Q: The target is the J domain of uncharacterized J domain-containing protein C63.13 from Schizosaccharomyces pombe: DYYAILNITPKASAEEIKYAYKKAALETHPDRVSPSARARATEQFQLVNEAYYVLSDNSRRAQYDRES

The starting binder is a nanobody, numbered sequentially along its chain: EVQLLESGGGLVQPGGSLRLSCAASGFTFSFYFMSWVRQAPGKGPEWVSGITGYRGNAYYARSVEGRFTISRDNSKNTLYLQMNSLRAEDTAVYYCAKVRIVGAGRNPLYIDHRGQGTLVTVSS

Folding the sequences together gives this model.
Amino acid sequence: DYYAILNITPKASAEEIKYAYKKAALETHPDRVSPSARARATEQFQLVNEAYYVLSDNSRRAQYDRES
Amino acid sequence: EVQLLESGGGLVQPGGSLRLSCAASGFTFSFYFMSWVRQAPGKGPEWVSGITGYRGNAYYARSVEGRFTISRDNSKNTLYLQMNSLRAEDTAVYYCAKVRIVGAGRNPLYIDHRGQGTLVTVSS
């Protein structure tokens, strides 16, 4: 669930989604973790970025909501 | 080492069908947005279709929407493109691409790696 990945509800506004993305992206960014944690961080960062890709566009979000 | 190996190209008549496959290795396939990109002779690369890793949400260029279907099998590390109602303008080398999504913006999809491609020729 992409909303859960960003720690927001399905009712979140576009502004709330953007804020949640910036927070989650900072927390998972591979440059901000030790080298030993970097592979996991890279994978989690891609998941956060994928959630934002889907939820930040009105058309992609509408499609996601219909199919979930 | 990331490897992407495309297959399934060939010569087909207009209106025909082909199914492309891409075997992926060297990365955790299920975490990455994957795309097909094509390059016709003498032209620049054109994004064709993409699919999210986690939920499998599919997206298409307008020129192929309704005719092409992207899919993936995360258990087999394989990306697919079903191409129907093929036209001469679909003639191109088709590349499988591992995509890194880079934040917000007009074009957030960045090709991290691509394979060597498979040639699709649509000709009567």

Every structure and binding outcome here comes from prediction, with nothing measured.

What happens on editing the binder's glycine 103 to tyrosine?

A: The design comes out far behind the start in the prediction. Gly103, in CDR3, only grazes the target's Tyr21 and Asn49, and with tyrosine there the binder cannot be placed reliably. The contacts do not reveal why.

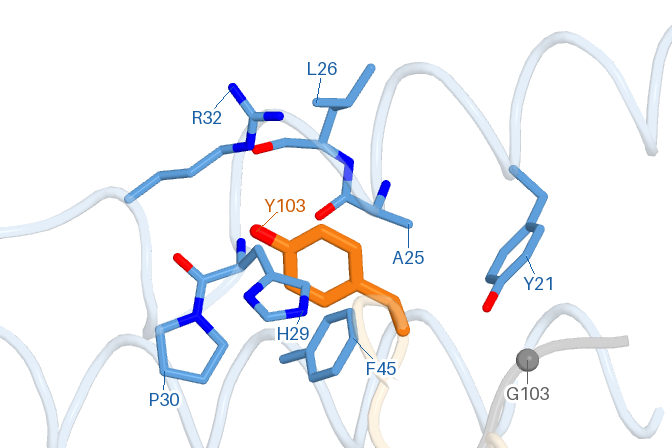
Glycine 103 to tyrosine, overlaid on the earlier pose near target Tyr21, Pro30 and Phe45, with the old residue gray, the new orange and the target blue. In every panel, a dashed line is a polar contact in that particular model; only those that persist from model to model count as bonds in the text.

Q: What about phenylalanine 31 to tyrosine with isoleucine 101 to threonine?

A: This falls far behind the start. Phe31 in CDR1 rests on target Glu43, while Ile101 in CDR3 lies against target Asn49, Glu50 and Tyr53 and makes backbone hydrogen bonds to Gln46 and Asn49. The more polar pair yields no dependable binding mode, and neither edit can be blamed alone here.

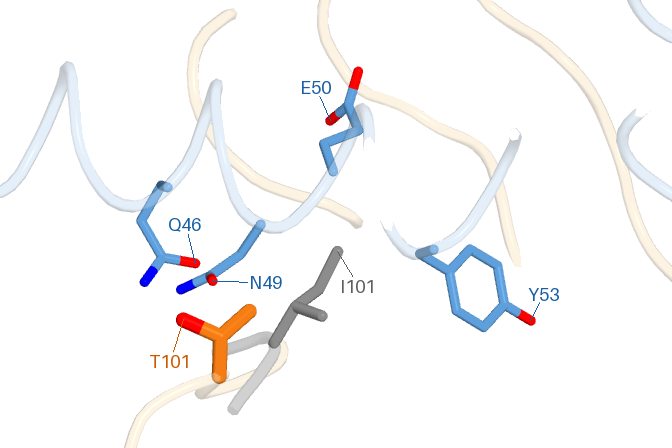
Isoleucine 101 to threonine, overlaid on the earlier pose by target Gln46, Asn49, Glu50 and Tyr53.

Q: And leucine 109 to tyrosine?

A: The prediction puts it far behind the start. Leu109 in CDR3 sits against the target's Tyr53, and after the edit the binder's placement is uncertain. A larger, rigid ring may not fit there.

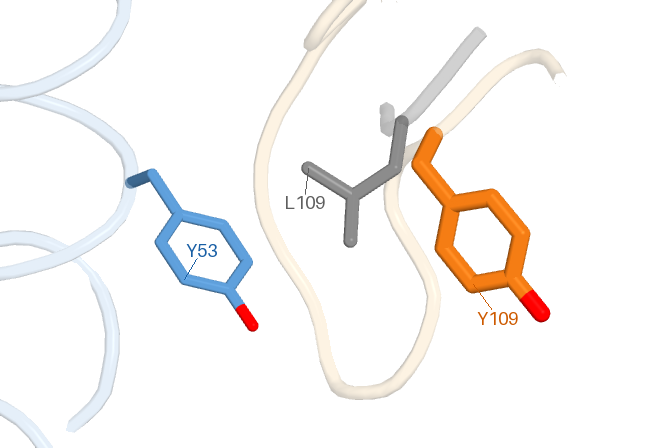
Leucine 109 to tyrosine, beside target Tyr53.

Q: How does tyrosine 54 to methionine fare?

A: It comes out behind the start. Tyr54 in CDR2 touches target Asp1, Tyr2, Ile5 and Leu47 and hydrogen-bonds to Asp1's backbone. Methionine retains Tyr2, Ile5 and a backbone bond to target Glu50 but loses Asp1 and Leu47. The binder's Phe31 picks up Leu47, apparently without making up the difference.

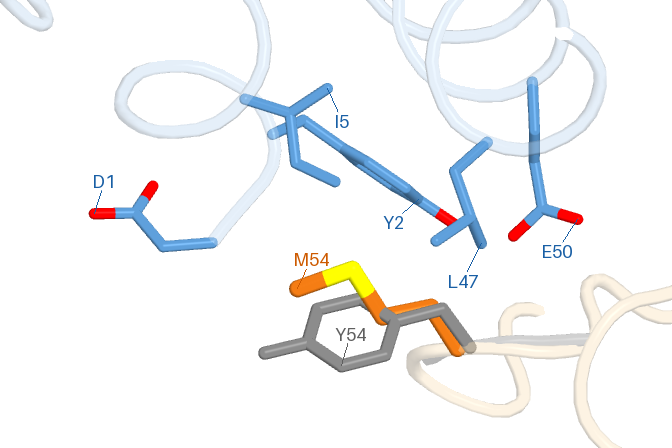
Tyrosine 54 to methionine, among target Asp1, Tyr2, Ile5, Leu47 and Glu50.

Q: And tyrosine 54 to alanine?

A: This lands behind the start, with no trustworthy placement. A methyl group probably cannot cover the target patch around Tyr2, Ile5 and Leu47, and it has no hydroxyl to offer Asp1.

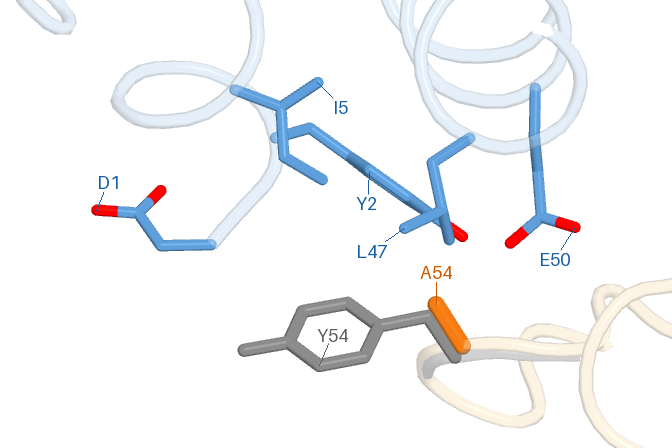
Tyrosine 54 to alanine, among target Asp1, Tyr2, Ile5, Leu47 and Glu50.

Q: What does leucine 109 to phenylalanine do?

A: It leaves the design far behind the start. Leucine's contact with target Tyr53 gives way to an uncertain complex, as it does with tyrosine. That suggests the trouble is the ring, with or without a hydroxyl.

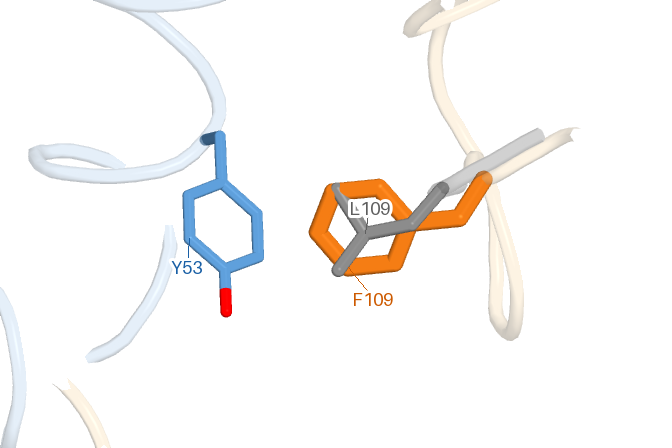
Leucine 109 to phenylalanine, beside target Tyr53.

Q: What about alanine 58 to threonine with arginine 100 to tyrosine?

A: This comes out ahead in the prediction and becomes the running best. Position 58 in CDR2 keeps its backbone hydrogen bond to target Gln63. In CDR3, Arg100 hardly reaches target Gln46, whereas Tyr100 lies against Thr42 and Gln46. A ring resting on that helix is a plausible gain, though this design does not separate the edits.

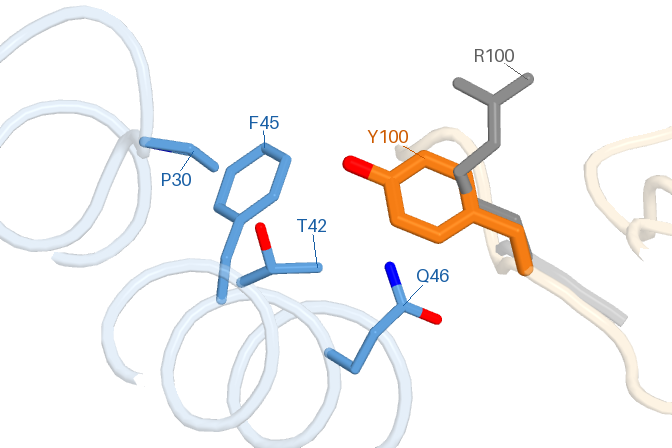
Arginine 100 to tyrosine, near target Pro30, Thr42, Phe45 and Gln46.

Q: And asparagine 57 to leucine?

A: It moves ahead of the running best and is carried forward. Asn57 in CDR2 hydrogen-bonds to target Tyr2 and Glu67, while leucine instead nestles against target Val54 and Tyr64. Covering that nonpolar surface seems to outweigh the lost bonds and a lost contact between binder Ile101 and target Tyr53.

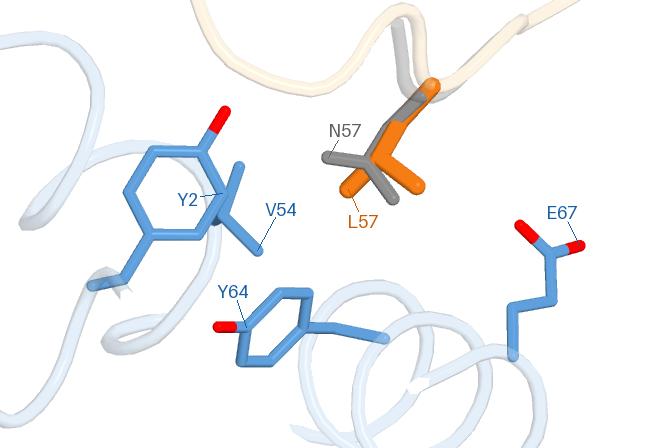
Asparagine 57 to leucine, near target Tyr2, Val54, Tyr64 and Glu67.

Q: How about tyrosine 54 to isoleucine?

A: That comes out behind the running best. Isoleucine holds target Tyr2, Leu47 and the backbone bond to Glu50 but gives up Asp1 and Ile5, while binder Phe31 gains Leu47. Being hydrophobic appears insufficient without tyrosine's reach and hydroxyl.

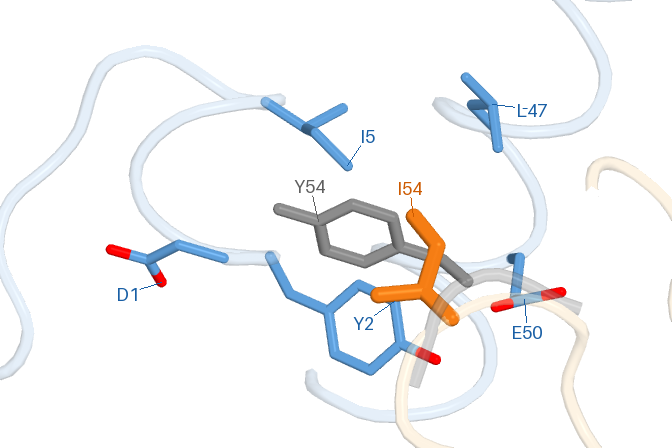
Tyrosine 54 to isoleucine, among target Asp1, Tyr2, Ile5, Leu47 and Glu50.

Q: And tyrosine 100 to serine?

A: The design drops far behind. In the running best, Tyr100 leans on target Phe45 and Gln46, whereas serine merely brushes Gln46. Binder Ile101 and Ala104 gain contacts with target Tyr53 and Tyr52, respectively, but these apparently cannot replace the ring's broad surface.

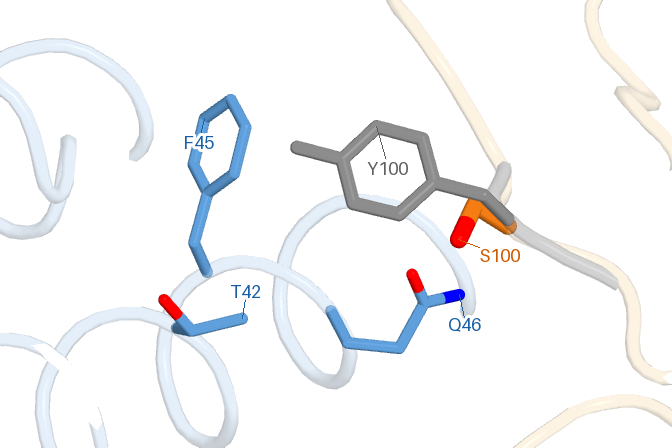
Tyrosine 100 to serine, near target Thr42, Phe45 and Gln46.

Q: What comes of phenylalanine 31 to tyrosine, tyrosine 100 to arginine and glycine 103 to leucine?

A: Together they finish behind in the prediction. Position 31 still meets target Glu43, and Arg100 loses Phe45 and only skims Gln46. Leu103 settles against target Tyr21, Asn49 and Tyr52, which glycine scarcely reaches, and binder Ile101 regains target Tyr53. Losing the ring at 100 may mask a gain at 103, but the effects are entangled.

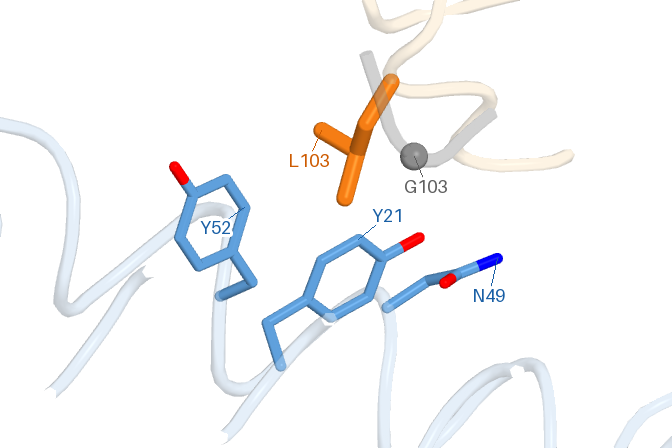
Glycine 103 to leucine, by target Tyr21, Asn49 and Tyr52.

Q: What about glycine 103 to tyrosine on the present running best?

A: It comes out ahead and is kept. Where glycine makes only glancing contact, tyrosine fits against target Tyr21, Asn49 and Tyr52 and hydrogen-bonds to the backbone of Asn49 and Tyr53. The same edit falls far behind on the starting binder, so its value seems to depend on the edits at 57, 58 or 100.

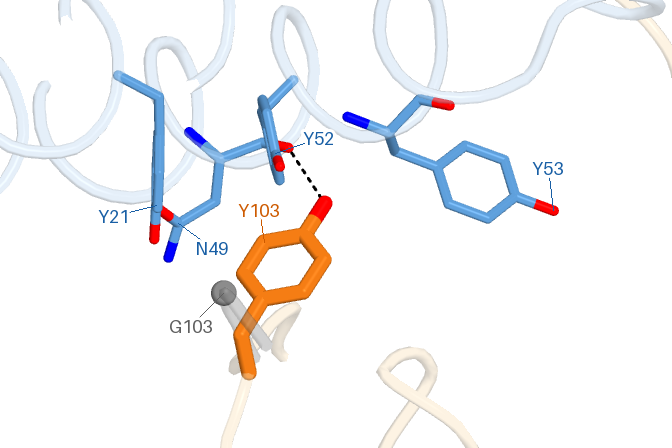
Glycine 103 to tyrosine, by target Tyr21, Asn49, Tyr52 and Tyr53.

Q: And isoleucine 101 to valine?

A: The prediction places it far behind. Valine preserves the backbone bonds to target Gln46 and Asn49 and still touches Asn49, but no longer reaches Glu50. Binder Thr58 also loses its bond to target Gln63, so a slightly shorter side chain may disturb how the whole binder sits.

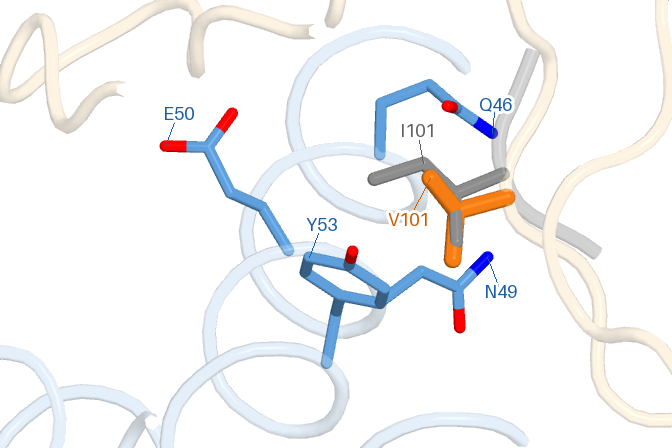
Isoleucine 101 to valine, by target Gln46, Asn49, Glu50 and Tyr53.

Q: How do phenylalanine 33 to valine, glycine 53 to asparagine and leucine 109 to isoleucine fare?

A: They come out far behind. Val33 in CDR1 still touches target Tyr53, and Asn53 in CDR2 keeps the backbone bond to target Glu50, but position 109 loses its hold on Tyr53. The binder shifts, gaining contacts with target Tyr21, Gln46 and Val54, while its Thr28 loses a hydrogen bond to target Glu43 and its Tyr54 leaves target Asp1. No single edit can be assigned the shift.

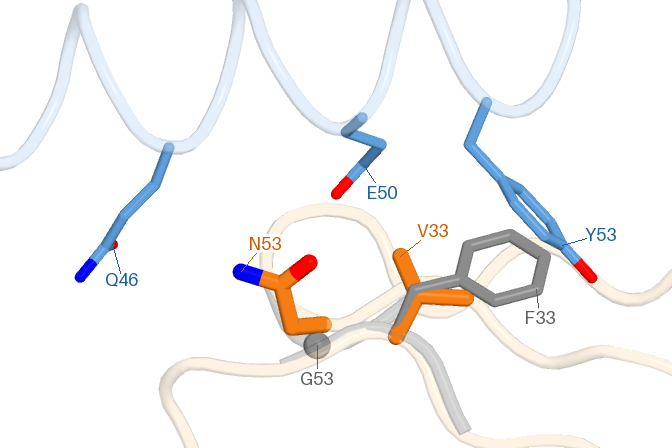
Phenylalanine 33 to valine and glycine 53 to asparagine, with the old binder overlaid on the new pose by target Gln46, Glu50 and Tyr53.

Q: What about phenylalanine 31 to tyrosine alone?

A: It comes out about level, and the running best stands. Either ring rests on target Glu43, which binder Tyr32 now touches too. This hints that threonine at 101 is the costly edit in the earlier pair, although the background differs.

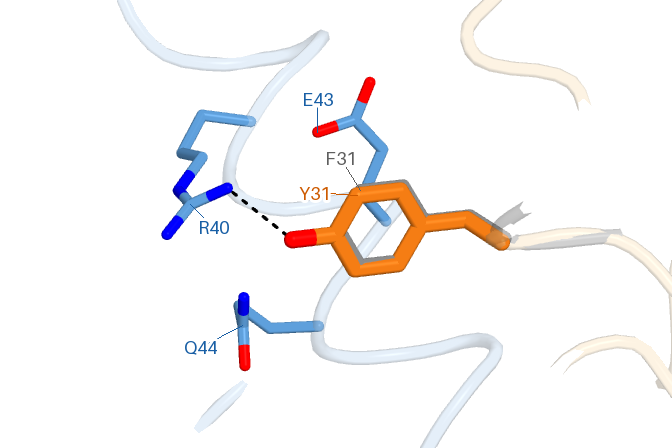
Phenylalanine 31 to tyrosine, near target Arg40, Glu43 and Gln44.

Q: And tyrosine 54 to serine, leucine 57 to asparagine and tyrosine 100 to arginine?

A: This design falls far behind. Ser54 offers only a hydrogen bond to target Glu50, Asn57 trades target Val54 and Tyr64 for a faint touch on Tyr2, and Arg100 finds no lasting partner. The combined loss of nonpolar packing is the likely cause.

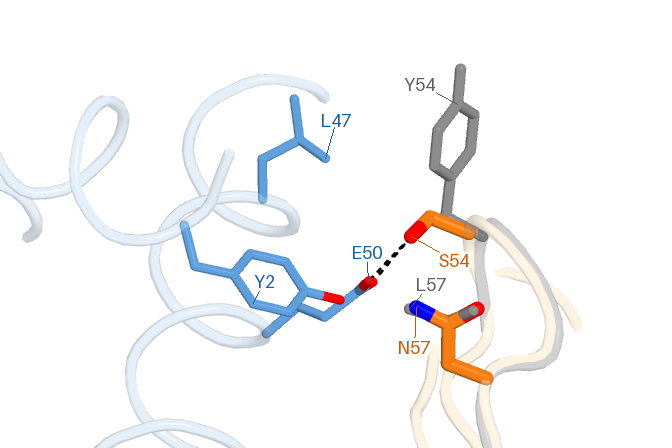
Tyrosine 54 to serine and leucine 57 to asparagine, with the old binder overlaid on the new pose by target Tyr2, Leu47 and Glu50.

Q: What does isoleucine 101 to leucine do?

A: It roughly ties in the prediction, so isoleucine stays. Leucine keeps the backbone bonds and the packing against target Asn49 and Glu50, and adds Tyr53. Set beside valine, this suggests that size matters more here than where the chain branches.

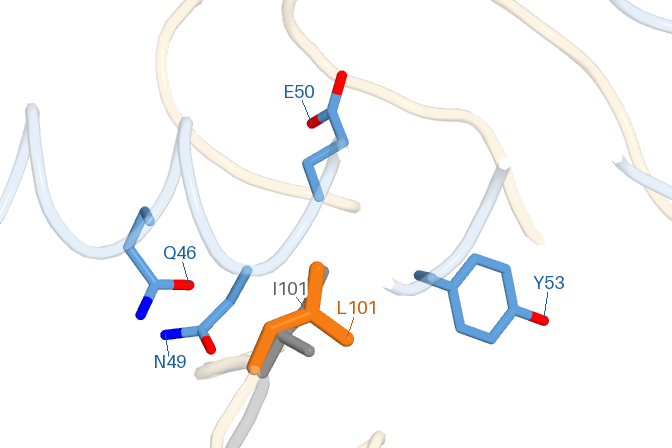
Isoleucine 101 to leucine, by target Gln46, Asn49, Glu50 and Tyr53.

Q: How about serine 30 to arginine, leucine 57 to valine and tyrosine 103 to histidine?

A: The combination comes out ahead and becomes the running best. Position 30 in CDR1 has no stable target contact before or after, and Val57 keeps target Tyr64 but loses Val54. His103 retains target Tyr21, Asn49, Tyr52 and the bond to Asn49's backbone, and lies against Tyr53 instead of bonding to it. Binder Arg55 gains a backbone bond to target Tyr2. These contacts do not settle which edit helps.

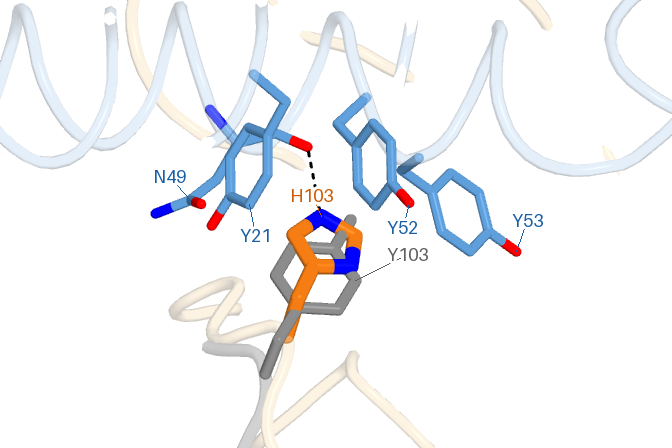
Tyrosine 103 to histidine, by target Tyr21, Asn49, Tyr52 and Tyr53.

Q: And tyrosine 54 to leucine, histidine 103 to leucine and proline 108 to valine?

A: That ends up far behind. Leu54 keeps target Leu47 and the backbone bond to Glu50 but loses Asp1, Tyr2 and Ile5. Leu103 gives up target Tyr53 and the bond to Asn49, and Val108 in CDR3 lacks proline's contact with Tyr53. Binder Phe31 gains target Leu47, but the losses probably add up to more.

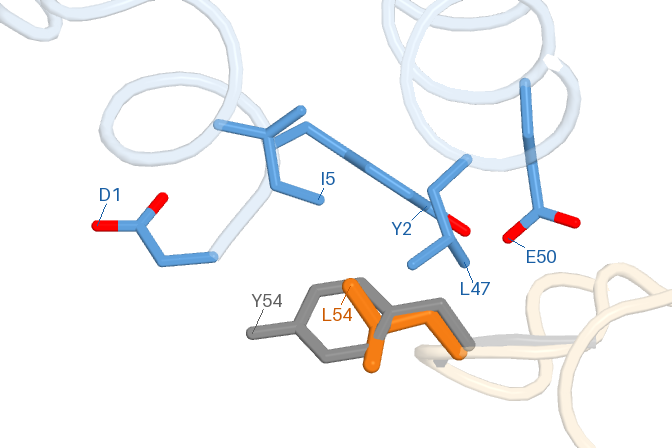
Tyrosine 54 to leucine, among target Asp1, Tyr2, Ile5, Leu47 and Glu50.

Q: Which design is best overall?

A: It is the one carrying serine 30 to arginine, asparagine 57 to valine, alanine 58 to threonine, arginine 100 to tyrosine and glycine 103 to histidine. It comes out far ahead of the start, with a confidently predicted interface: EVQLLESGGGLVQPGGSLRLSCAASGFTFRFYFMSWVRQAPGKGPEWVSGITGYRGVTYYARSVEGRFTISRDNSKNTLYLQMNSLRAEDTAVYYCAKVYIVHAGRNPLYIDHRGQGTLVTVSS

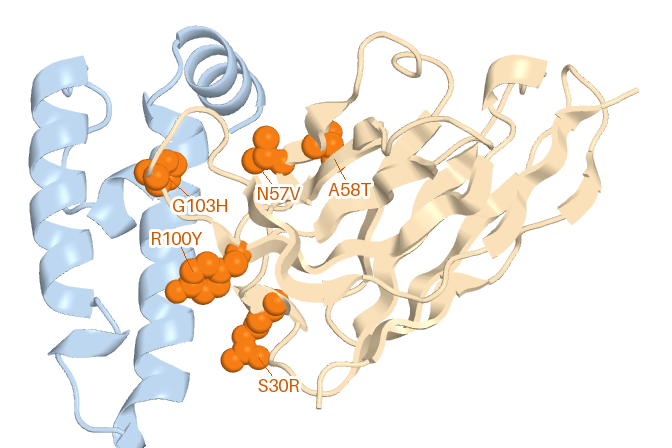
The whole final complex, with the target pale blue, the binder pale orange and side chains that differ from the start as orange spheres.

Q: What does this target want from a binder?

A: The predictions favor rings at binder positions 54, 100 and 103. Tyr54 spans the target's N-terminal residues and Leu47, and Tyr100 covers target Phe45 and Gln46. With the edits at 57, 58 and 100 in place, histidine or tyrosine at 103 meets target Tyr21 and Tyr52 while hydrogen-bonding to the nearby backbone.

They also favor aliphatic side chains: leucine or valine at 57 against target Tyr64, isoleucine or leucine at 101 against Asn49 and Glu50, and leucine at 109, which joins binder Phe33, Tyr59 and Pro108 around target Tyr53. Backbone hydrogen bonds at binder positions 53, 54, 55, 58 and 101 complete the modelled fit, and position 31 accepts phenylalanine or tyrosine.

The predictions weigh against replacing Tyr54, removing the ring at 100, shortening the side chain at 101 or putting an aromatic ring at 109.